# Designing a nanobody against a STAS/SEC14 domain-containing protein

The target is a STAS/SEC14 domain-containing protein from Gammaproteobacteria, possibly one domain of a longer chain. Its binding site combines a helical surface with neighbouring loops.

Target sequence: MQHGLNDVELQGNLFICRPKGAFNLEGVTEYETKFAHMAATLKGQVWGILNIYHDYETGGPDVQQRIWSQFNWSANHGCDFIGFVICNPLHEFAAKQTIKGIDIKQMKTFHDEPSAFAWIEQALQEANA

Starting nanobody: QVQLVESGGGVVQTGDSLMLSCTVSGHTSSIIVAGWFRQTPRKQREFVAAIDWSDGSTIYGNSVKGRFTVSRDNAKNMVYLRMNSLKPEDTAVYFCAVLSYVPVSSSSYRTRIYWGQGTQVTVSS

Predicted complex (target, then binder):
């Protein structure tokens, strides 16, 4: 039984992810399948992910391991920029700890969507210029 | 499932030190991070400090960096905030908080933030 919904959208070379609710492994697998299909269209390009955590309730340790693996894969396959829109400082710290050890070229957190979009769109434009 | 009780608040003078303690009880094996927040009547709750329960890494709010130290004792399920060089601006109700996993079904979890009731710290000129 799937728990969690992630509204994944690809705009050019930017993934916009809006996870909602609490995730189990089945929910993560569904998201990963969507993500993999879209990411295949970006082979050879520099791309980015913006995670918008307004309604995200995360998932347990097994889910966190899968999230780490996905970010690690992305960082090794052309994803140079990862942004997070997250306001709660405990959630922000936990999110940074989840991806600790991954060689992400640039990662930033933001408290609002306009600031996050402004940063990542400019970064991607410059990287692909 | 997790309960937090703060202690150690009180009235002190500018320049004094004070140590707050937070006892965490219940399902403490599910704690991800623990931390401290503070609130005055005219401001939104301000982040003070946090500590990763597993590896002990810490972060601090800008207004307290260099003066405050957060620590934890996993064996005793305690979170501490040592506050040095206190200023009148540090006067607030201080809240202990933890971010924990909470089961939502047989195989899934969410996170939830649990809060203590707060302890008053007053720093006189």
């Amino acid at each position: 039984m799937q728990h969690g919904l992630n509204d994944v959208e690809l705009q050019g070379n930017l993934f916009i992810c809006r996870p909602k609710g609490a995730f189990n492994l089945e929910g993560v697998t569904e998201y990963e399948t969507k993500f993999a299909h879209m990411a295949a269209t970006l082979k050879g390009q520099v791309w980015g992910i913006l995670n918008i955590y307004h309604d995200y309730e995360t998932g347990g340790p097994d889910v966190q391991q899968r999230i780490w693996s996905q970010f690690n894969w992305s960082a090794n396959h052309g994803c140079d920029f990862i942004g997070f829109v997250i306001c709660n400082p405990l959630h922000e710290f936990a999110a940074k700890q989840t991806i600790k050890g991954i060689d992400i070229k640039q990662m930033k957190t933001f408290h609002d969507e306009p600031s996050a979009f402004a940063w990542i769109e400019q970064a991607l434009q410059e990287a692909n210029a | 499932q997790v309960q937090l009780v703060e202690s150690g608040g009180g009235v002190v003078q500018t320049g004094d030190s004070l140590m707050l303690s937070c006892t965490v009880s219940g399902h403490t094996s599910s704690i991800i991070v623990a931390g401290w927040f503070r609130q005055t009547p005219r401001k939104q709750r301000e982040f003070v400090a946090a500590i990763d329960w597993s590896d002990g890494s810490t972060i601090y709010g800008n207004s307290v960096k260099g003066r405050f130290t957060v620590s934890r004792d996993n064996a005793k399920n305690m979170v501490y905030l040592r506050m040095n060089s206190l200023k009148p601006e540090d006067t607030a109700v201080y809240f202990c908080a933890v971010l924990s996993y909470v089961p939502v079904s047989s195989s899934s979890y969410r996170t939830r933030i649990y809060w203590g009731q707060g302890t008053q710290v007053t720093v006189s000129s």

All structures and outcomes here are computed, and none comes from a binding measurement. Residues are numbered sequentially along each chain, not by an antibody scheme. Each step makes substitutions in the binder's running best, initially the starting nanobody, and is compared with it.

## Step 1: V33M and T111K

Binder V33, in CDR1, rests against target L90, F93 and A94. T111, in CDR3, hydrogen-bonds to target E57 and T58. Computed binding goes down. The nanobody shifts: M33 trades its hydrophobic partners for target Q97, and K111 reaches target Q64 and Q97. The longer side chains may not fit the original arrangement.

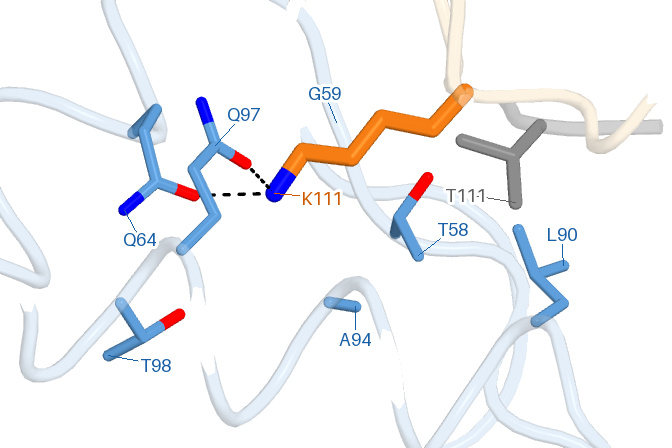
T111K near target T58, Q64 and Q97, with the old side chain gray, the new one orange and target residues blue. Here and below, any dashes link polar atoms that lie close in one sampled model; the text follows the consensus of the predictions, so the two can differ.

## Step 2: D52S, Y109E and R110Q

In CDR2, D52 contacts target F93 and hydrogen-bonds to target Q97. In CDR3, Y109 lies against target G60, and R110 forms a salt bridge with target E57. The combination is predicted to be deleterious. S52 loses Q97, E109 only grazes the target, and Q110 replaces the salt bridge with a hydrogen bond. Any of these could contribute.

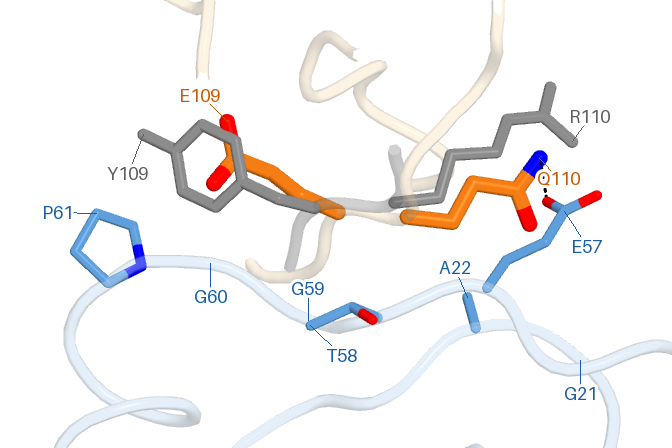
Y109E and R110Q beside target A22, E57 and G60.

## Step 3: D55N and S57Q

In CDR2, D55 hydrogen-bonds to target Q97 and pairs with the charge of target K100, to which binder S57 also hydrogen-bonds. The predicted effect is neutral. N55 gives up both interactions, but Q57 bonds to both target residues, which may compensate.

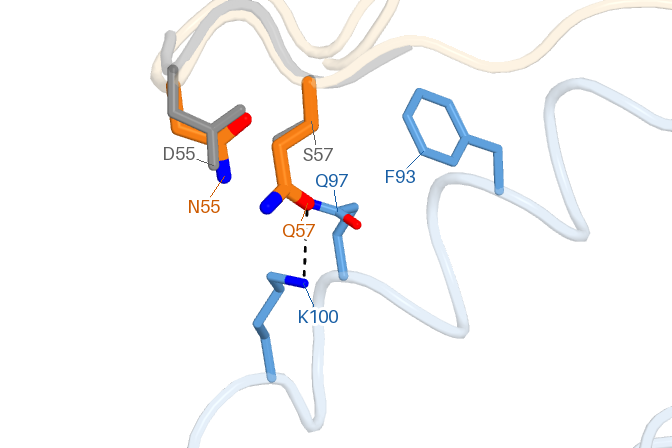
D55N and S57Q with target F93, Q97 and K100.

## Step 4: R110K and T111K

Binder R110 supplies the salt bridge to target E57, while T111 holds target E57 and T58. Computed binding stays level. K110 loses the bridge but makes a backbone bond with target T58, and K111 bonds to target Y56. This loop appears to accept alternative contacts.

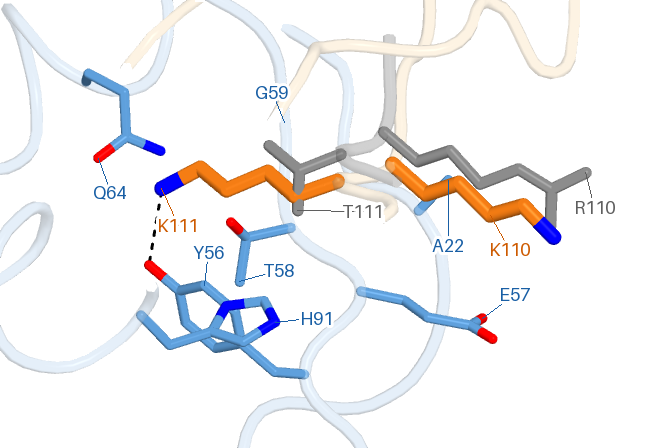
R110K and T111K near target Y56, E57 and T58.

## Step 5: Y109Q

The binder's tyrosine lies against target G60. Glutamine is predicted to be tolerated. It keeps that contact, suggesting that an aromatic ring is unnecessary here.

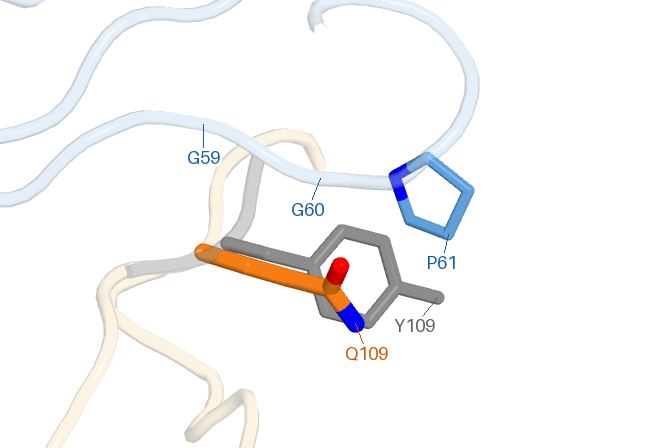
Y109Q alongside target G59, G60 and P61.

## Step 6: S107P

S107, in CDR3, only brushes target N24. Proline is predicted to be neutral. It sits more closely against N24, but binder T111 loses its backbone bond with target E57, perhaps cancelling the gain.

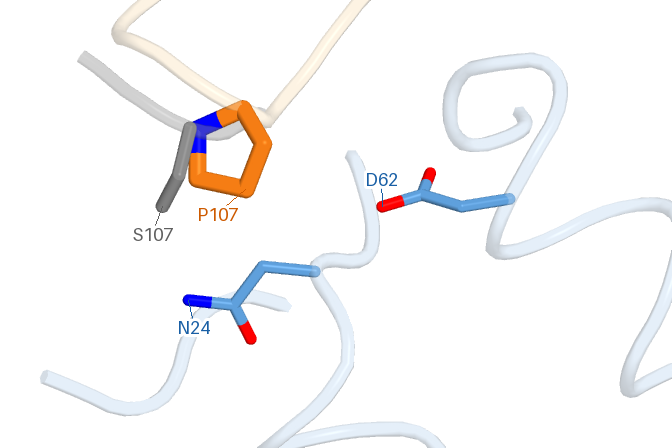
S107P with target N24 and D62.

## Step 7: T58L

The binder's T58, in CDR2, makes only glancing contact with target F93. Computed binding is essentially unchanged. Leucine gets no better hold on the ring, so its extra hydrophobic surface probably goes unused.

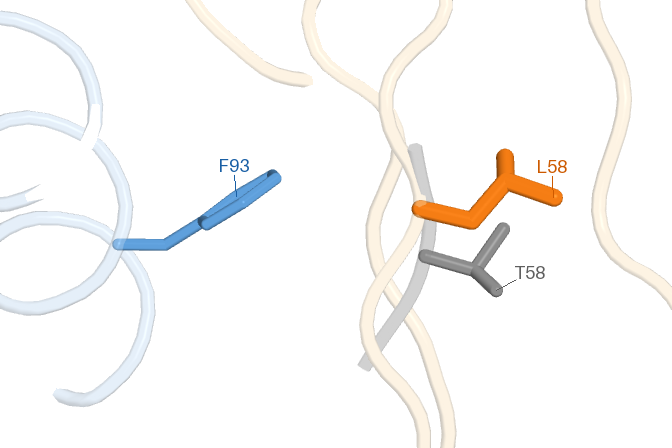
Binder T58L near target F93.

## Step 8: S57D and S105L

Binder S57 hydrogen-bonds to target K100, and S105, in CDR3, skims target H3. The pair is predicted to be tolerated. D57 forms a salt bridge with K100 and L105 leans on H3, yet these plausible contacts bring no clear gain.

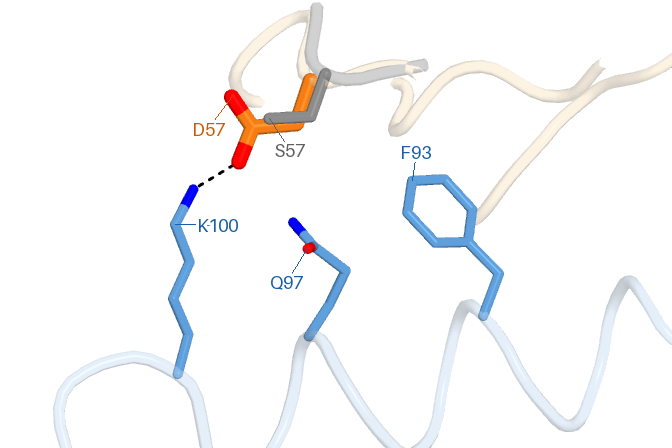
S57D beside target F93, Q97 and K100.

## Step 9: S57I, Y101K and I113R

Binder S57 bonds to target K100. In CDR3, Y101 covers target G59, G60 and P61, and I113 meets target H91. Computed binding goes down sharply. The nanobody cannot be placed reliably, so contacts offer no explanation. Putting two positive charges where uncharged side chains packed is one possible cause.

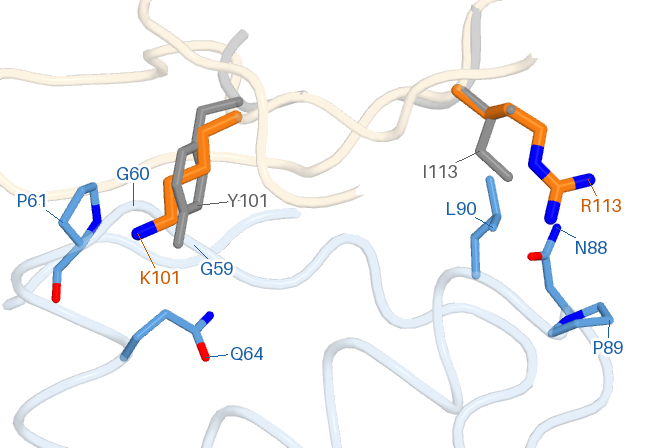
Y101K and I113R, overlaid on the earlier design's pose, near target G59, G60, P61 and L90.

## Step 10: R110K and T111I

Binder R110 pairs with target E57, and T111 hydrogen-bonds to target E57 and T58. Together the substitutions are predicted to be neutral. K110 makes little contact, while I111 nestles against target Y56 and T58. Nonpolar packing may offset the lost polar bonds.

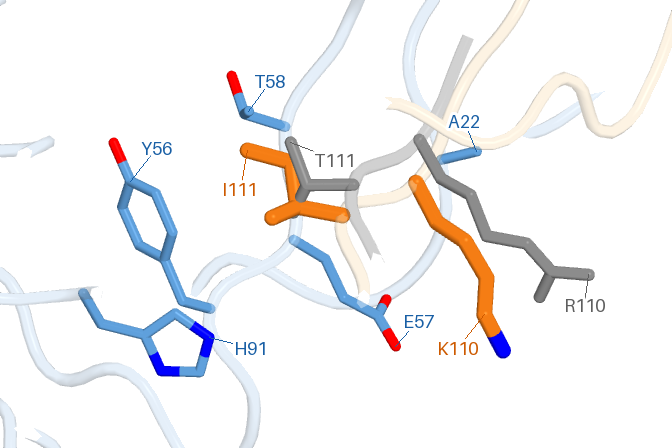
R110K and T111I near target Y56, E57 and T58.

## Step 11: V33I

Binder V33 faces the hydrophobic patch of target L90, F93 and A94. Isoleucine is predicted to be beneficial, and this design becomes the running best. I33 keeps all three partners, and binder I113 now also meets L90. One extra carbon probably fills the space better while preserving valine's branched shape.

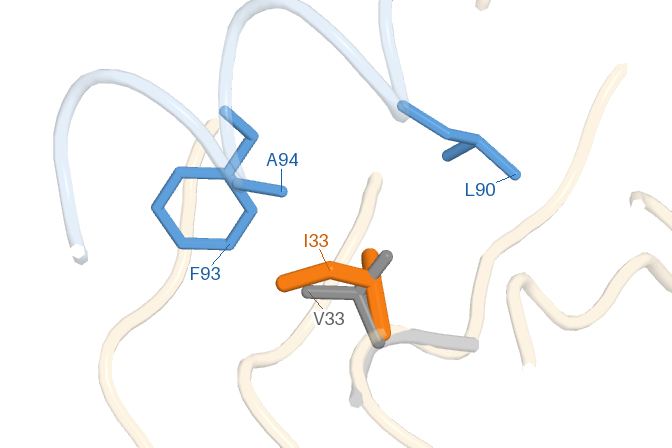
V33I against target L90, F93 and A94.

## Step 12: S105Y, R110N and I113T

In the running best, S105 skims target H3, R110 rests against target E57, and I113 contacts target L90 and H91. Computed binding barely moves. Y105 finds no lasting partner, N110 stays against E57, and T113 makes only faint contact. Close packing at binder position 113 seems dispensable in this combination.

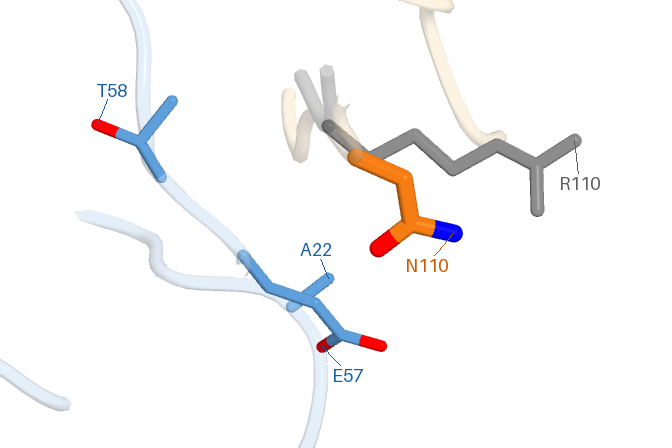
R110N with target A22, E57 and T58.

## Step 13: I113F

Binder I113 sits against target L90 and H91. Phenylalanine is predicted to be damaging. It contacts target N88 and L90 but leaves H91, while binder S108 and T111 lose hydrogen bonds to target H3 and H91, respectively. The bulky ring may unsettle CDR3.

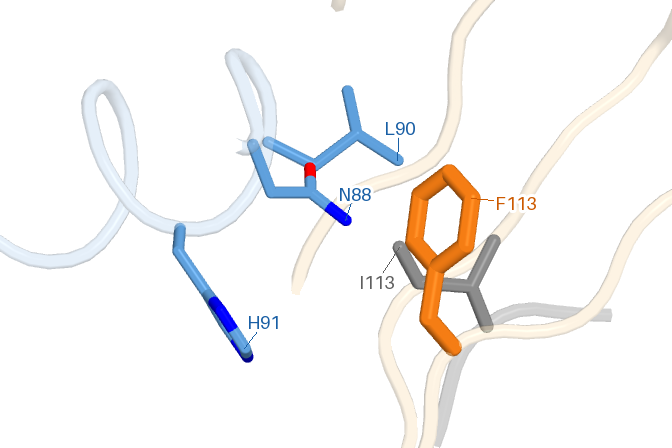
I113F beside target N88, L90 and H91.

## Step 14: D52N and Y109Q

Binder D52 contacts target F93 and bonds to target Q97, while Y109 meets target G60. Computed binding goes down. Q109 keeps its contact, but N52 loses Q97, as does binder D55's hydrogen bond. Since Y109Q alone is tolerated in step 5, D52N is the likelier cause, though it is never tested alone.

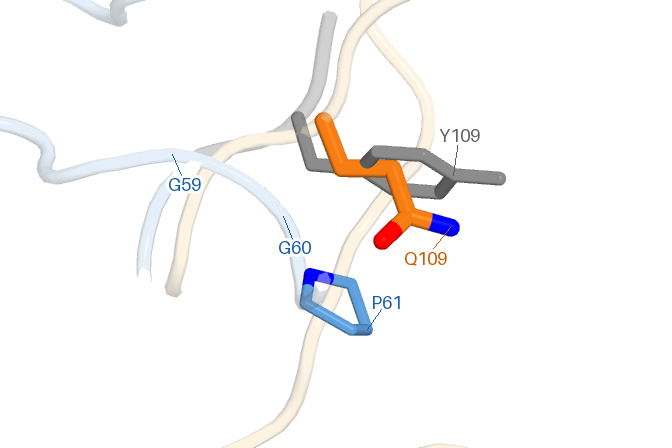
Y109Q near target G59, G60 and P61.

## Step 15: Y101I and R110K

Binder Y101 lies over target G60 and P61, and R110 against target E57. The pair is predicted to be advantageous and is carried into the running best. I101 settles on target T58 and G59, K110 meets target A22, and binder Y109 gains a backbone bond with target F23. A smaller residue at position 101 may let CDR3 reseat, although the two substitutions cannot be separated.

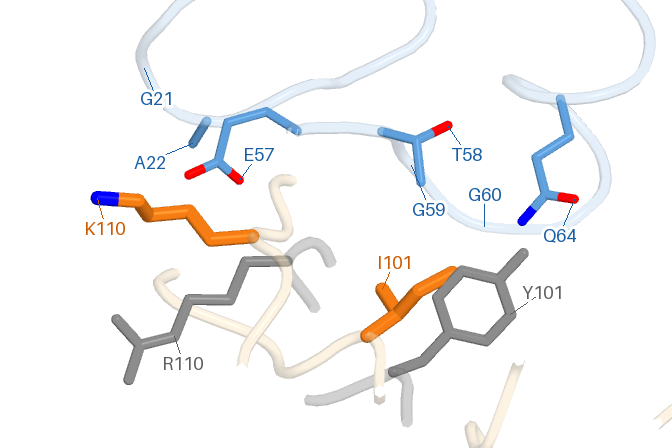
Y101I and R110K among target A22, E57, T58 and G59.

## Step 16: I33T, I51S and S57G

Binder I33 now contacts target F93 and A94. In CDR2, I51 grazes target F93, and S57 grazes target F93, Q97 and K100. The set is predicted to be strongly deleterious. T33 keeps both partners and binder I113 loses target L90, changes too modest to explain the drop. Added polarity at the hydrophobic patch or a looser CDR2 may be responsible.

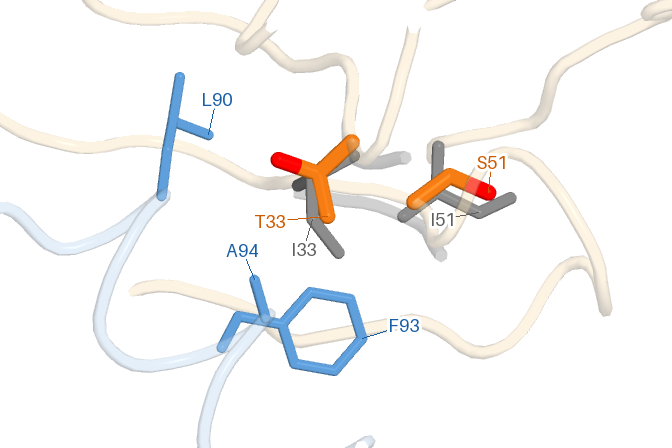
I33T and I51S near target L90, F93 and A94.

## Step 17: S57D, S106G and Y109Q

Binder S57 lies loosely near target F93, Q97 and K100. S106, in CDR3, has no persistent partner, and Y109 shares a backbone bond with target F23. Computed binding goes up, and all three substitutions join the running best. D57 forms a salt bridge with K100. Q109 keeps the F23 bond, contacts target G59 and bonds to the target G60 backbone. G106 still lacks a partner but may help the loop bend. S57D and Y109Q both appear in earlier neutral steps, so the benefit may depend on context.

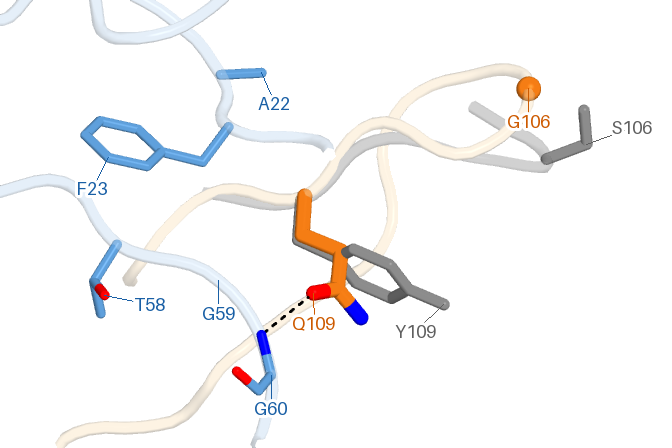
Y109Q and S106G near target F23, G59 and G60.

## Step 18: I33E

Binder I33 rests against target F93 and A94. Glutamate is predicted to be severely damaging, and the running best stands. No reliable bound arrangement emerges, probably because burying a charge against this hydrophobic patch is costly.

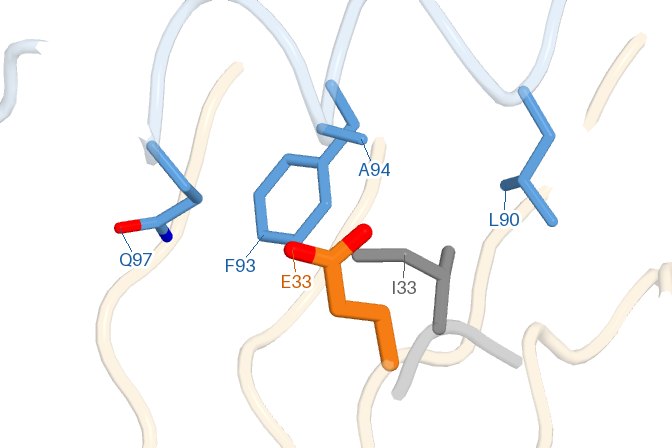
I33E with target L90, F93, A94 and Q97.

## The final design

The overall best comes from step 17 and carries V33I, S57D, Y101I, S106G, Y109Q and R110K. Its interface is confidently modelled, and its predicted binding is far better than at the start.

Final sequence: QVQLVESGGGVVQTGDSLMLSCTVSGHTSSIIIAGWFRQTPRKQREFVAAIDWSDGDTIYGNSVKGRFTVSRDNAKNMVYLRMNSLKPEDTAVYFCAVLSIVPVSGSSQKTRIYWGQGTQVTVSS

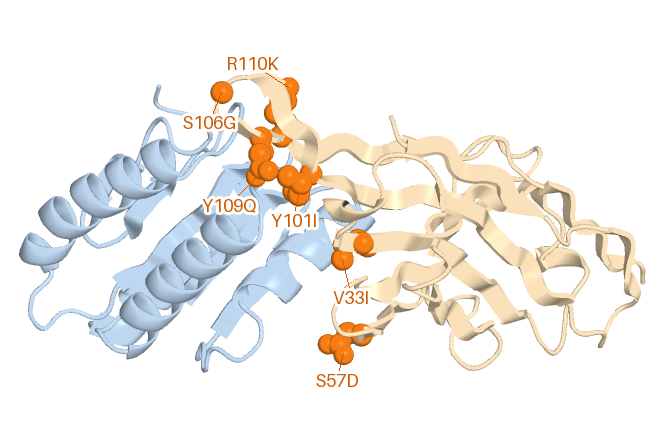
The final complex, with the target pale blue, the binder pale orange and side chains that differ from the start as orange spheres.

## What this target wants from a binder

The predictions favor hydrophobic cover for target P89, L90, H91, F93 and A94. Isoleucine at binder position 33 has the clearest support, and F37, F47, A50, I59, L99 and I113 complete the surface.

Beside that patch, target Q97 and K100 suit hydrogen-bond acceptors and negative charge, supplied by binder D52, D55 and D57. D52 seems especially worth keeping, since both designs that replace it have weaker predicted binding.

Along the target loops at A22 to N24 and Y56 to G60, the favored CDR3 combines compact packing by I101 and K110 with hydrogen bonds from S108, Q109 and T111. A salt bridge to target E57 appears optional.

The predictions argue against glutamate at binder position 33 and phenylalanine at 113. Methionine or threonine at 33 and positive charges at 101 and 113 also warrant caution, although these occur only alongside other substitutions.